The target was a KilA-N DNA-binding domain-containing protein from a Bacteroidales bacterium. Its site comprised a helical stretch near the N-terminus and the loops and helix at the C-terminus, both presenting hydrophobic side chains among charged ones.

Target sequence: MKYFTLIQRVKRVTFEIRIMEMEGDISLFLAIEKMMQESLFMHQGKLVVKDVDLAAIYGVKVTDLRTKIRENISRFPSDFMIETCKGEYALTEPGILMLGGLLRSERARRVHMQFIEYFVHLLHDNGMSVFDLIKTVKNEL

Starting design, a three-helix minibinder of 72 residues: SEIQALVRLASFYRKEGDYEKLYPAVKELASVLKKRISEGNYNEEDKQLLDELTELLPMLFDKIEEEEEENQ

Structure prediction before any mutation:
Amino acid sequence: MKYFTLIQRVKRVTFEIRIMEMEGDISLFLAIEKMMQESLFMHQGKLVVKDVDLAAIYGVKVTDLRTKIRENISRFPSDFMIETCKGEYALTEPGILMLGGLLRSERARRVHMQFIEYFVHLLHDNGMSVFDLIKTVKNEL
Amino acid sequence: SEIQALVRLASFYRKEGDYEKLYPAVKELASVLKKRISEGNYNEEDKQLLDELTELLPMLFDKIEEEEEENQ
Repeated sequence: MKYFTLIQRVKRVTFEIRIMEMEGDISLFLAIEKMMQESLFMHQGKLVVKDVDLAAIYGVKVTDLRTKIRENISRFPSDFMIETCKGEYALTEPGILMLGGLLRSERARRVHMQFIEYFVHLLHDNGMSVFDLIKTVKNEL
Repeated sequence: SEIQALVRLASFYRKEGDYEKLYPAVKELASVLKKRISEGNYNEEDKQLLDELTELLPMLFDKIEEEEEENQ
């Protein structure tokens, strides 16, 4: 009896820890959503985000971001990136995803994963309401 | 908006059957609604939706536990 209770408490604590970690990822996803809504703009017929805004979300210096891009410039063809001013860049969706693959910190890994989630969810344009979500989940449980 | 983004995220996790990720997405959606209600920026439907989202959390937790037991 005590042994089962201890196992159940360990499972509960493990669950709470996993949930706390996922809450951080969801907050980052929402920060990306807000940044994209505020910072996405049309330039030379492409939807792009400026390197300064990307540096902010990744938590890196923009100069370091620009250096990383220049060191890997062959990975950024014209569909991925536009040079807006000398040494300043704006990245499209594929450019943003390429950039995330070049950054090595734990924050960069988490941000990169959330950009992937963000762009994947743009493909799911269903117009679903909170009410629709609740009804669907309840029916499946 | 923040609500629309969370609904899309939750809908995706629901379609994938990923209840461990659906739970915190639903929890955050409830938290956003609760904040709007506390700020007075709400209608009567928002209160009903919050109650229903809150009811989902224990159901999702039970489902996660069922799946963990099946995997043992």

No binding was measured; every structure and outcome described here came from computational prediction. Each step was made on the running best and compared with it.

Step 1, Glu20Phe/Leu49Asn/Phe61Glu, left the predicted affinity essentially unaltered. In helix 2, Phe20 traded a salt bridge with target Arg18 for nonpolar contact with that residue, Ile19 and Met22. In helix 3, Glu61 formed a salt bridge with target Arg12, while Asn49 kept target Val130 and Ile134 but lost Phe131. Gains and losses may have cancelled, and the starting design remained the running best.

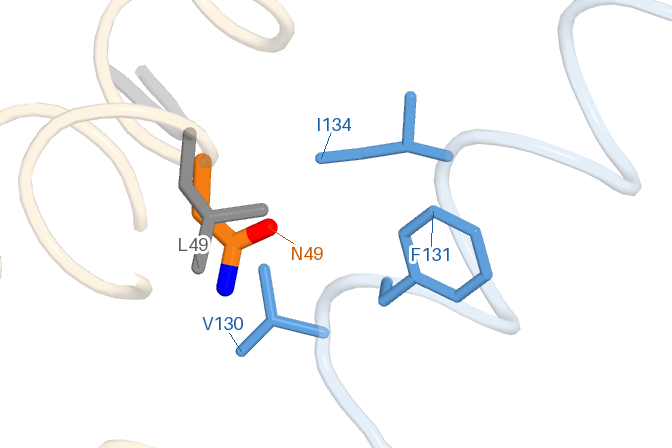
Leu49Asn beside target Val130, Phe131 and Ile134, with the old side chain gray, the new one orange and target residues blue. In every panel, a dashed line is a polar contact in that particular model; a bond that most other predictions lack is treated as absent in the text.

Step 2 tried Ala5Ser/Phe12Ala/Phe61Glu, and predicted affinity worsened. The variant could not be placed reliably on the target. In helix 1, Ala5 had touched target Glu33, and Phe12 had rested against target Val120, His121 and His124. Since Glu61 had been tolerated in step 1, removal of the Phe12 ring was a plausible, unproven cause.

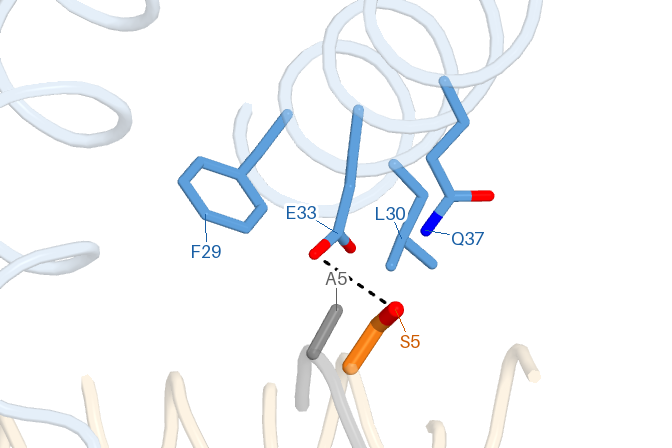
Ala5Ser with target Phe29, Leu30, Glu33 and Gln37.

After step 3, Arg14Leu/Lys63His, the expected affinity was about the same. Leu14 in helix 1 still met target Thr136, Val137 and Glu140, but without arginine's salt bridge to Glu140. His63 in helix 3 preserved the contact with target Leu141. The salt bridge thus appeared dispensable, though neither substitution was kept.

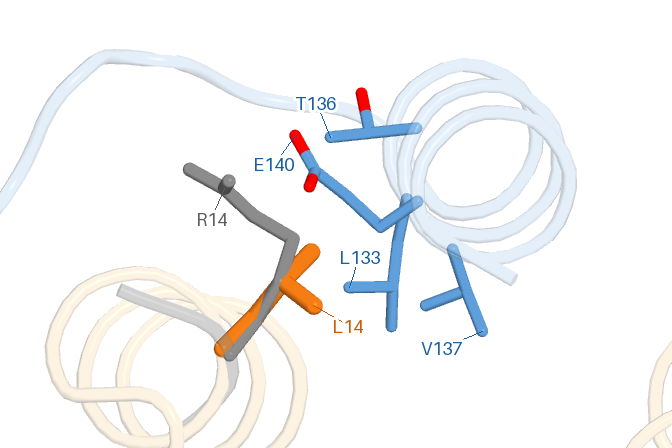
Arg14Leu with target Leu133, Thr136, Val137 and Glu140.

Introduced in step 4, Tyr13His/Leu29His/Leu60Phe severely compromised predicted affinity, and no dependable pose emerged. Tyr13 had only grazed target Glu117, whereas Leu29 in helix 2 and Leu60 in helix 3 had lain against target Val130 and Leu141, respectively. A polar histidine or a bulkier phenylalanine may have fitted these aliphatic contacts poorly.

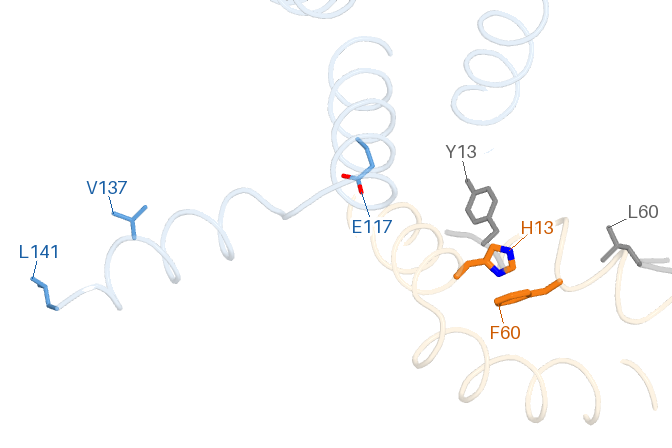
Tyr13His and Leu60Phe with target Glu117, Val137 and Leu141.

For step 5, Ser1Thr/Lys15Glu/Tyr23Trp, predicted affinity was far lower, with the binder's position unresolved. Ser1 and Lys15 had been marginal to the interface, but Tyr23 in helix 2 had rested on target Phe15 and Ile19. The larger indole might not have fitted there, although it was never tested alone.

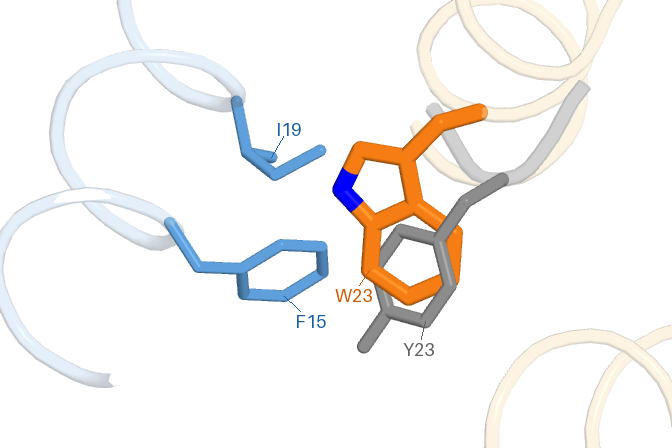
Tyr23Trp, overlaid on the earlier design's pose, with target Phe15 and Ile19.

Step 6 tried Arg8Val/Glu52Trp/Leu60Pro, and predicted affinity worsened greatly. No trustworthy complex was obtained. Valine could not reproduce the salt bridge from Arg8 in helix 1 to target Asp125, and tryptophan added bulk where Glu52 had met target Ile134. Proline, which lacks a backbone amide hydrogen, may also have distorted helix 3.

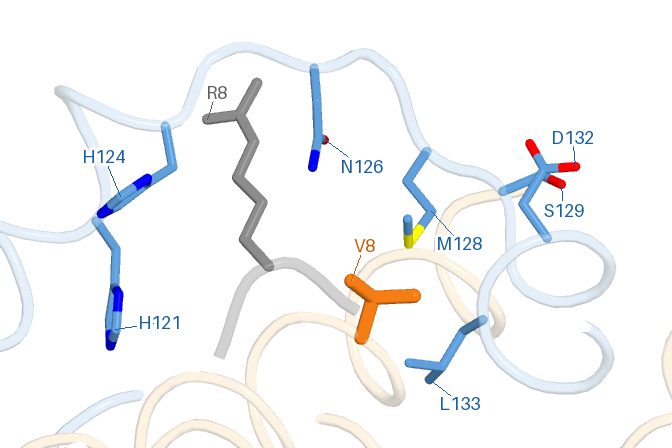
Arg8Val, overlaid on the earlier design's pose, with target His121, His124, Asn126 and Met128.

After step 7, Leu6Arg/Leu53Ala, the expected affinity was much lower and the pose uncertain. Leu6 in helix 1 had contacted target Leu30, and Leu53 in helix 3 had bridged target Val130 and Ile134. Placing a charge on one greasy patch and withdrawing from another could each have been costly.

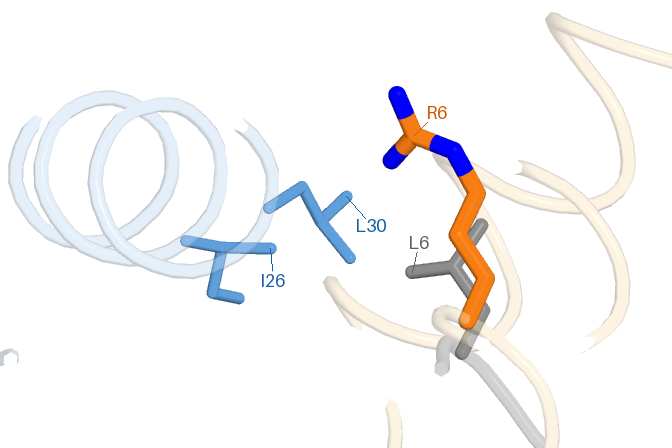
Leu6Arg with target Ile26 and Leu30.

Introduced alone in step 8, Pro24Ala greatly improved predicted affinity. Pro24 had touched target Ile19 and Met22, and alanine retained only Met22. Elsewhere, binder Arg8 gained a salt bridge with target Glu33 and binder Leu9 reached target Ile26, while contacts with target Val137 and Leu141 thinned. Restoring a backbone hydrogen bond probably regularized helix 2 and let the binder seat differently. This became the running best.

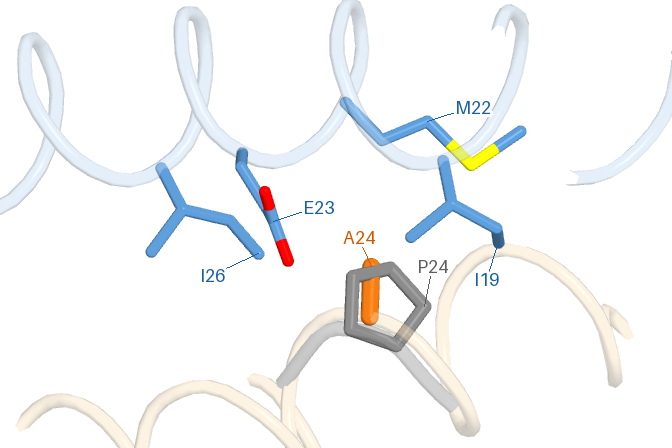
Pro24Ala with target Ile19, Met22, Glu23 and Ile26.

For step 9, Glu20Phe/Phe61Glu, predicted affinity was roughly unaltered. Phe20 gave up the salt bridge with target Arg18 and lay against that residue, Phe15 and Ile19, while Glu61 again paired with target Arg12. These arginines, with charged tips on nonpolar stems, seemed to accept either acidic or aromatic partners. The pair was not carried forward.

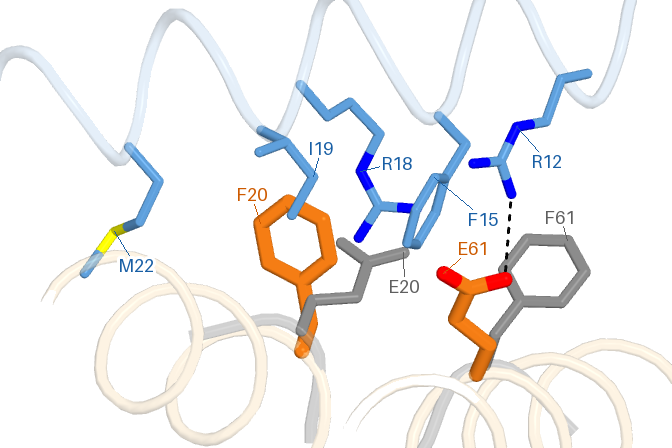
Glu20Phe and Phe61Glu with target Arg12, Phe15, Arg18, Ile19 and Met22.

Step 10 tried Glu2Asp/Phe12Ile/Met59Thr, and predicted affinity worsened. Asp2 stayed marginal, and Thr59 still touched target Leu141. Ile12, however, kept only target His121, losing Val120 and His124, and binder Glu55 lost its salt bridge to target Lys138. As in step 2, the result was consistent with a preference for a broad ring at position 12.

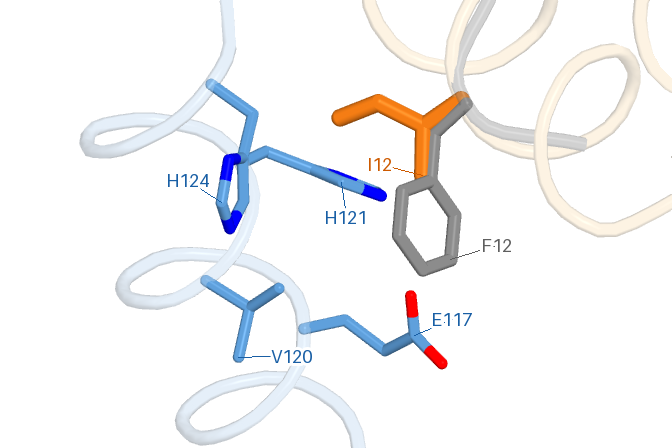
Phe12Ile with target Glu117, Val120, His121 and His124.

After step 11, Ser11Trp/Lys27His/Glu55Phe, the expected affinity was far lower. Trp11 in helix 1 spread over target Asn126, Met128, Asp132, Leu133 and Thr136, a surface serine had scarcely reached. But His27 reduced a salt bridge with target Glu23 to a hydrogen bond, Phe55 could not pair with the charge of target Lys138, and binder Glu28 now sat near the like-charged Glu23. Poorer electrostatics, or crowding by the indole, may have outweighed the added contact.

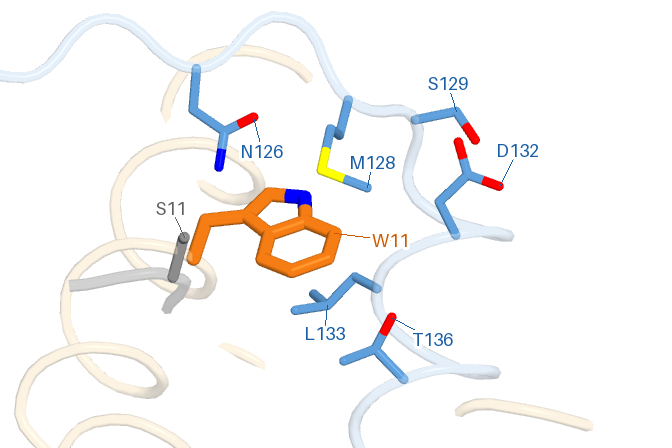
Ser11Trp with target Asn126, Met128, Asp132, Leu133 and Thr136.

Introduced in step 12, Lys27Tyr/Leu29Phe/Pro58Asp sharply compromised predicted affinity and left no credible pose. Pro58 had made no lasting target contact. Tyr27 removed the charge that paired with target Glu23, and Phe29 enlarged the side chain facing target Val130. Both positions had figured in earlier losses, though always with other substitutions.

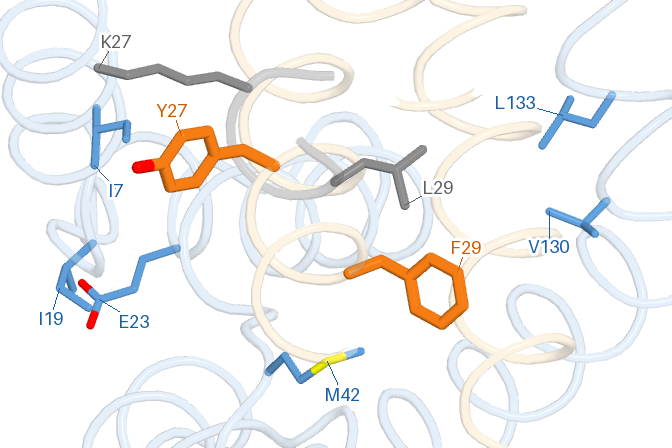
Lys27Tyr and Leu29Phe with target Ile19, Glu23, Val130 and Leu133.

For step 13, Leu60Ile, predicted affinity was about unaltered. The side chain shifted from target Leu141 to Val137, and binder Met59 met target Lys138 as the Glu55 salt bridge lapsed. An aliphatic residue of equal size apparently served as well, and the running best kept leucine.

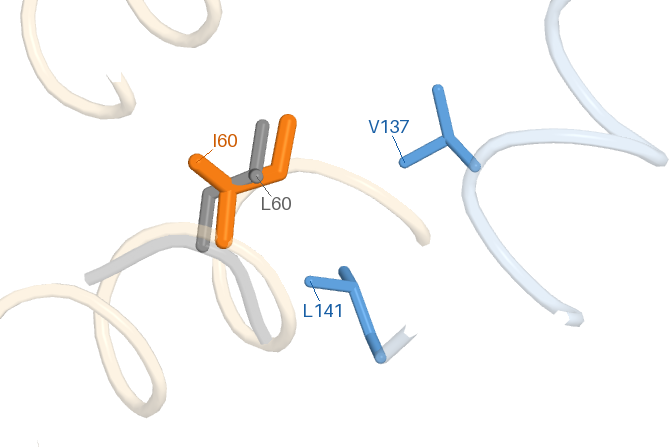
Leu60Ile with target Val137 and Leu141.

Step 14 tried Ala10His/Phe61Trp, and predicted affinity worsened greatly, with no reliable placement. Ala10 in helix 1 had sat against target Leu133, and Phe61 against target Arg12 and Phe15. Both substitutions added bulk, so crowding was a reasonable inference, particularly where a methyl group had already reached the target.

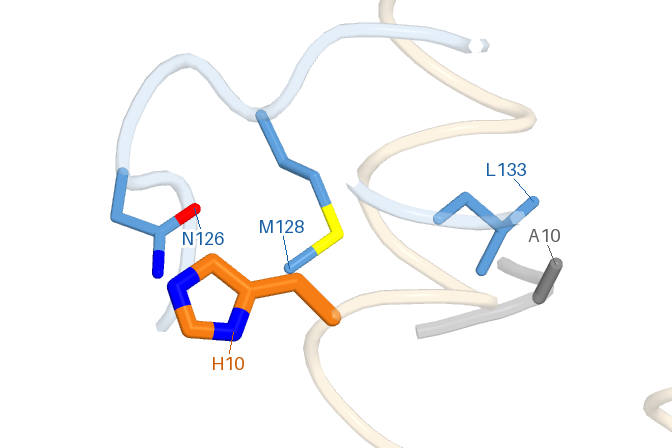
Ala10His, overlaid on the earlier design's pose, with target Asn126, Met128 and Leu133.

After step 15, Arg8Gln/Tyr13Ile/Glu68Gln, the expected affinity was much lower. Gln8 touched target Asn126 in place of arginine's salt bridges to Glu33 and Asp125. Gln68 in helix 3 lost the pairing with target Arg18, and Ile13 made no steady contact. Neutral amides probably could not replace the charges, though the separate costs were unknown.

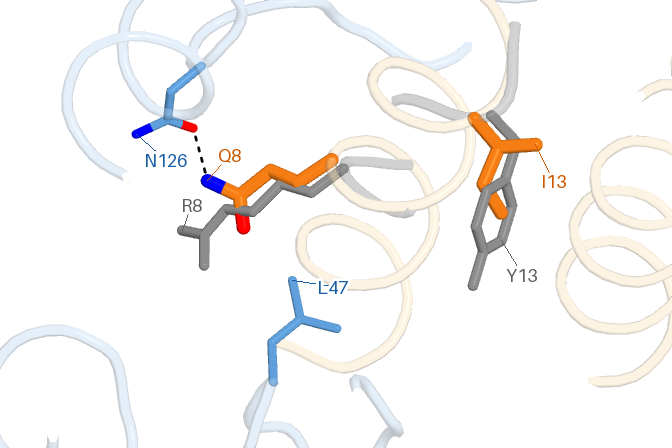
Arg8Gln and Tyr13Ile, with the old binder overlaid on the new pose, shown with target Leu47 and Asn126.

Introduced in step 16, Glu16Arg/Glu28Tyr/Leu49Asn improved predicted affinity. Glu28 in helix 2 had touched only target Ile26, whereas tyrosine covered Glu23, Ile26, Ser27 and Leu30. Arg16 in helix 1 gained a salt bridge with target Glu117, and Asn49 exchanged target Phe131 for Ile134. An uncharged ring plausibly suited the partly hydrophobic surface beside Glu23, but its effect was not isolated. All three substitutions entered the running best.

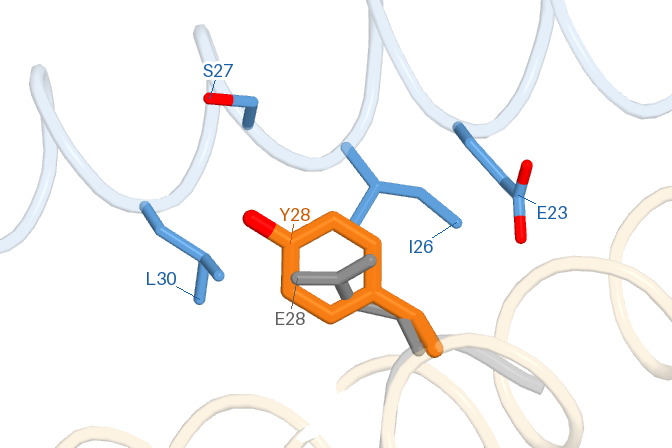
Glu28Tyr with target Glu23, Ile26, Ser27 and Leu30.

For step 17, Glu2Trp, predicted affinity was severely compromised. Both side chains, at the start of helix 1, touched target Leu30, so the contacts did not explain the loss. Glutamate was retained.

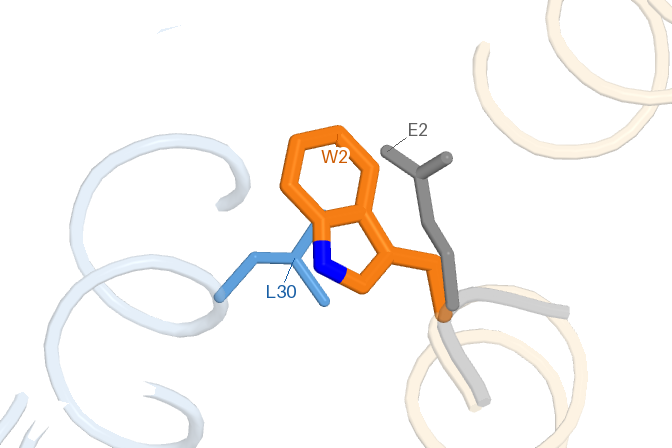
Glu2Trp with target Leu30.

Step 18 tried Ala5Ser/Arg16Glu, and predicted affinity improved. Ser5 formed a hydrogen bond with target Glu33, which alanine had only brushed, and binder Leu9 moved from target Ile26 to Leu123. Restoring Glu16 removed the salt bridge with target Glu117, suggesting that it had not been essential. The new hydrogen bond was a plausible source of the gain, which would put the loss in step 2 down to serine's companions there. Both substitutions were kept.

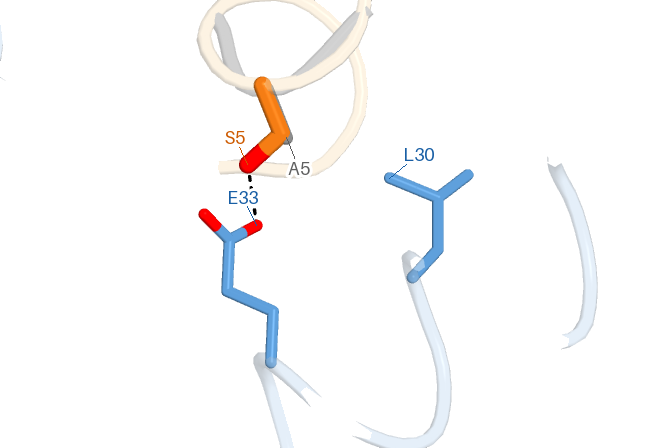
Ala5Ser with target Leu30 and Glu33.

The best design overall carried Ala5Ser/Pro24Ala/Glu28Tyr/Leu49Asn. Its interface was modelled with confidence, and its predicted affinity was far above that of the start.

Final design: SEIQSLVRLASFYRKEGDYEKLYAAVKYLASVLKKRISEGNYNEEDKQNLDELTELLPMLFDKIEEEEEENQ

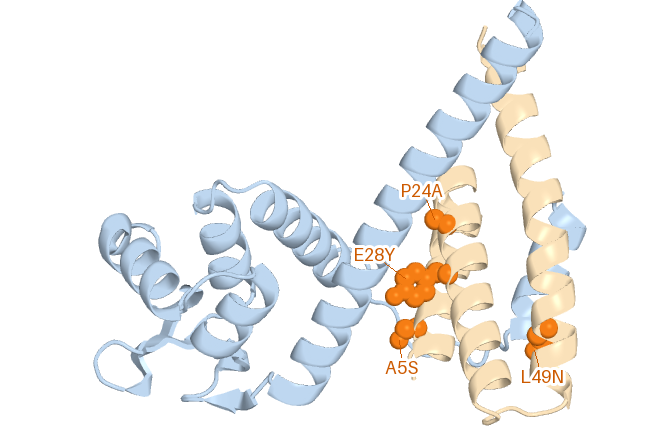
The final complex, with the target pale blue, the binder pale orange and side chains that differ from the start as orange spheres.

For this target, the predictions favored alanine over proline at binder position 24, the only gain traced to a single substitution. Inferred from grouped substitutions, they also favored binder leucines 6, 29 and 53 against target Leu30, Val130 and Ile134, a small Ala10 against target Leu133, and aromatic rings at binder positions 12, 23 and 28, facing target His121, Phe15 and Ile26, respectively. Around these, the preferred polar partners were binder Ser5 and Arg8 for target Glu33, binder Lys27 for target Glu23, and binder Glu55 for target Lys138. Binder positions 14, 20, 49, 61 and 63 allowed some variation, and position 60 accepted leucine or isoleucine. The predictions argued against tryptophan at position 2 and, less directly, against new helical prolines, added bulk at snug contacts, polar replacements for leucines 6 and 29, and removal of the charges at positions 8 and 27.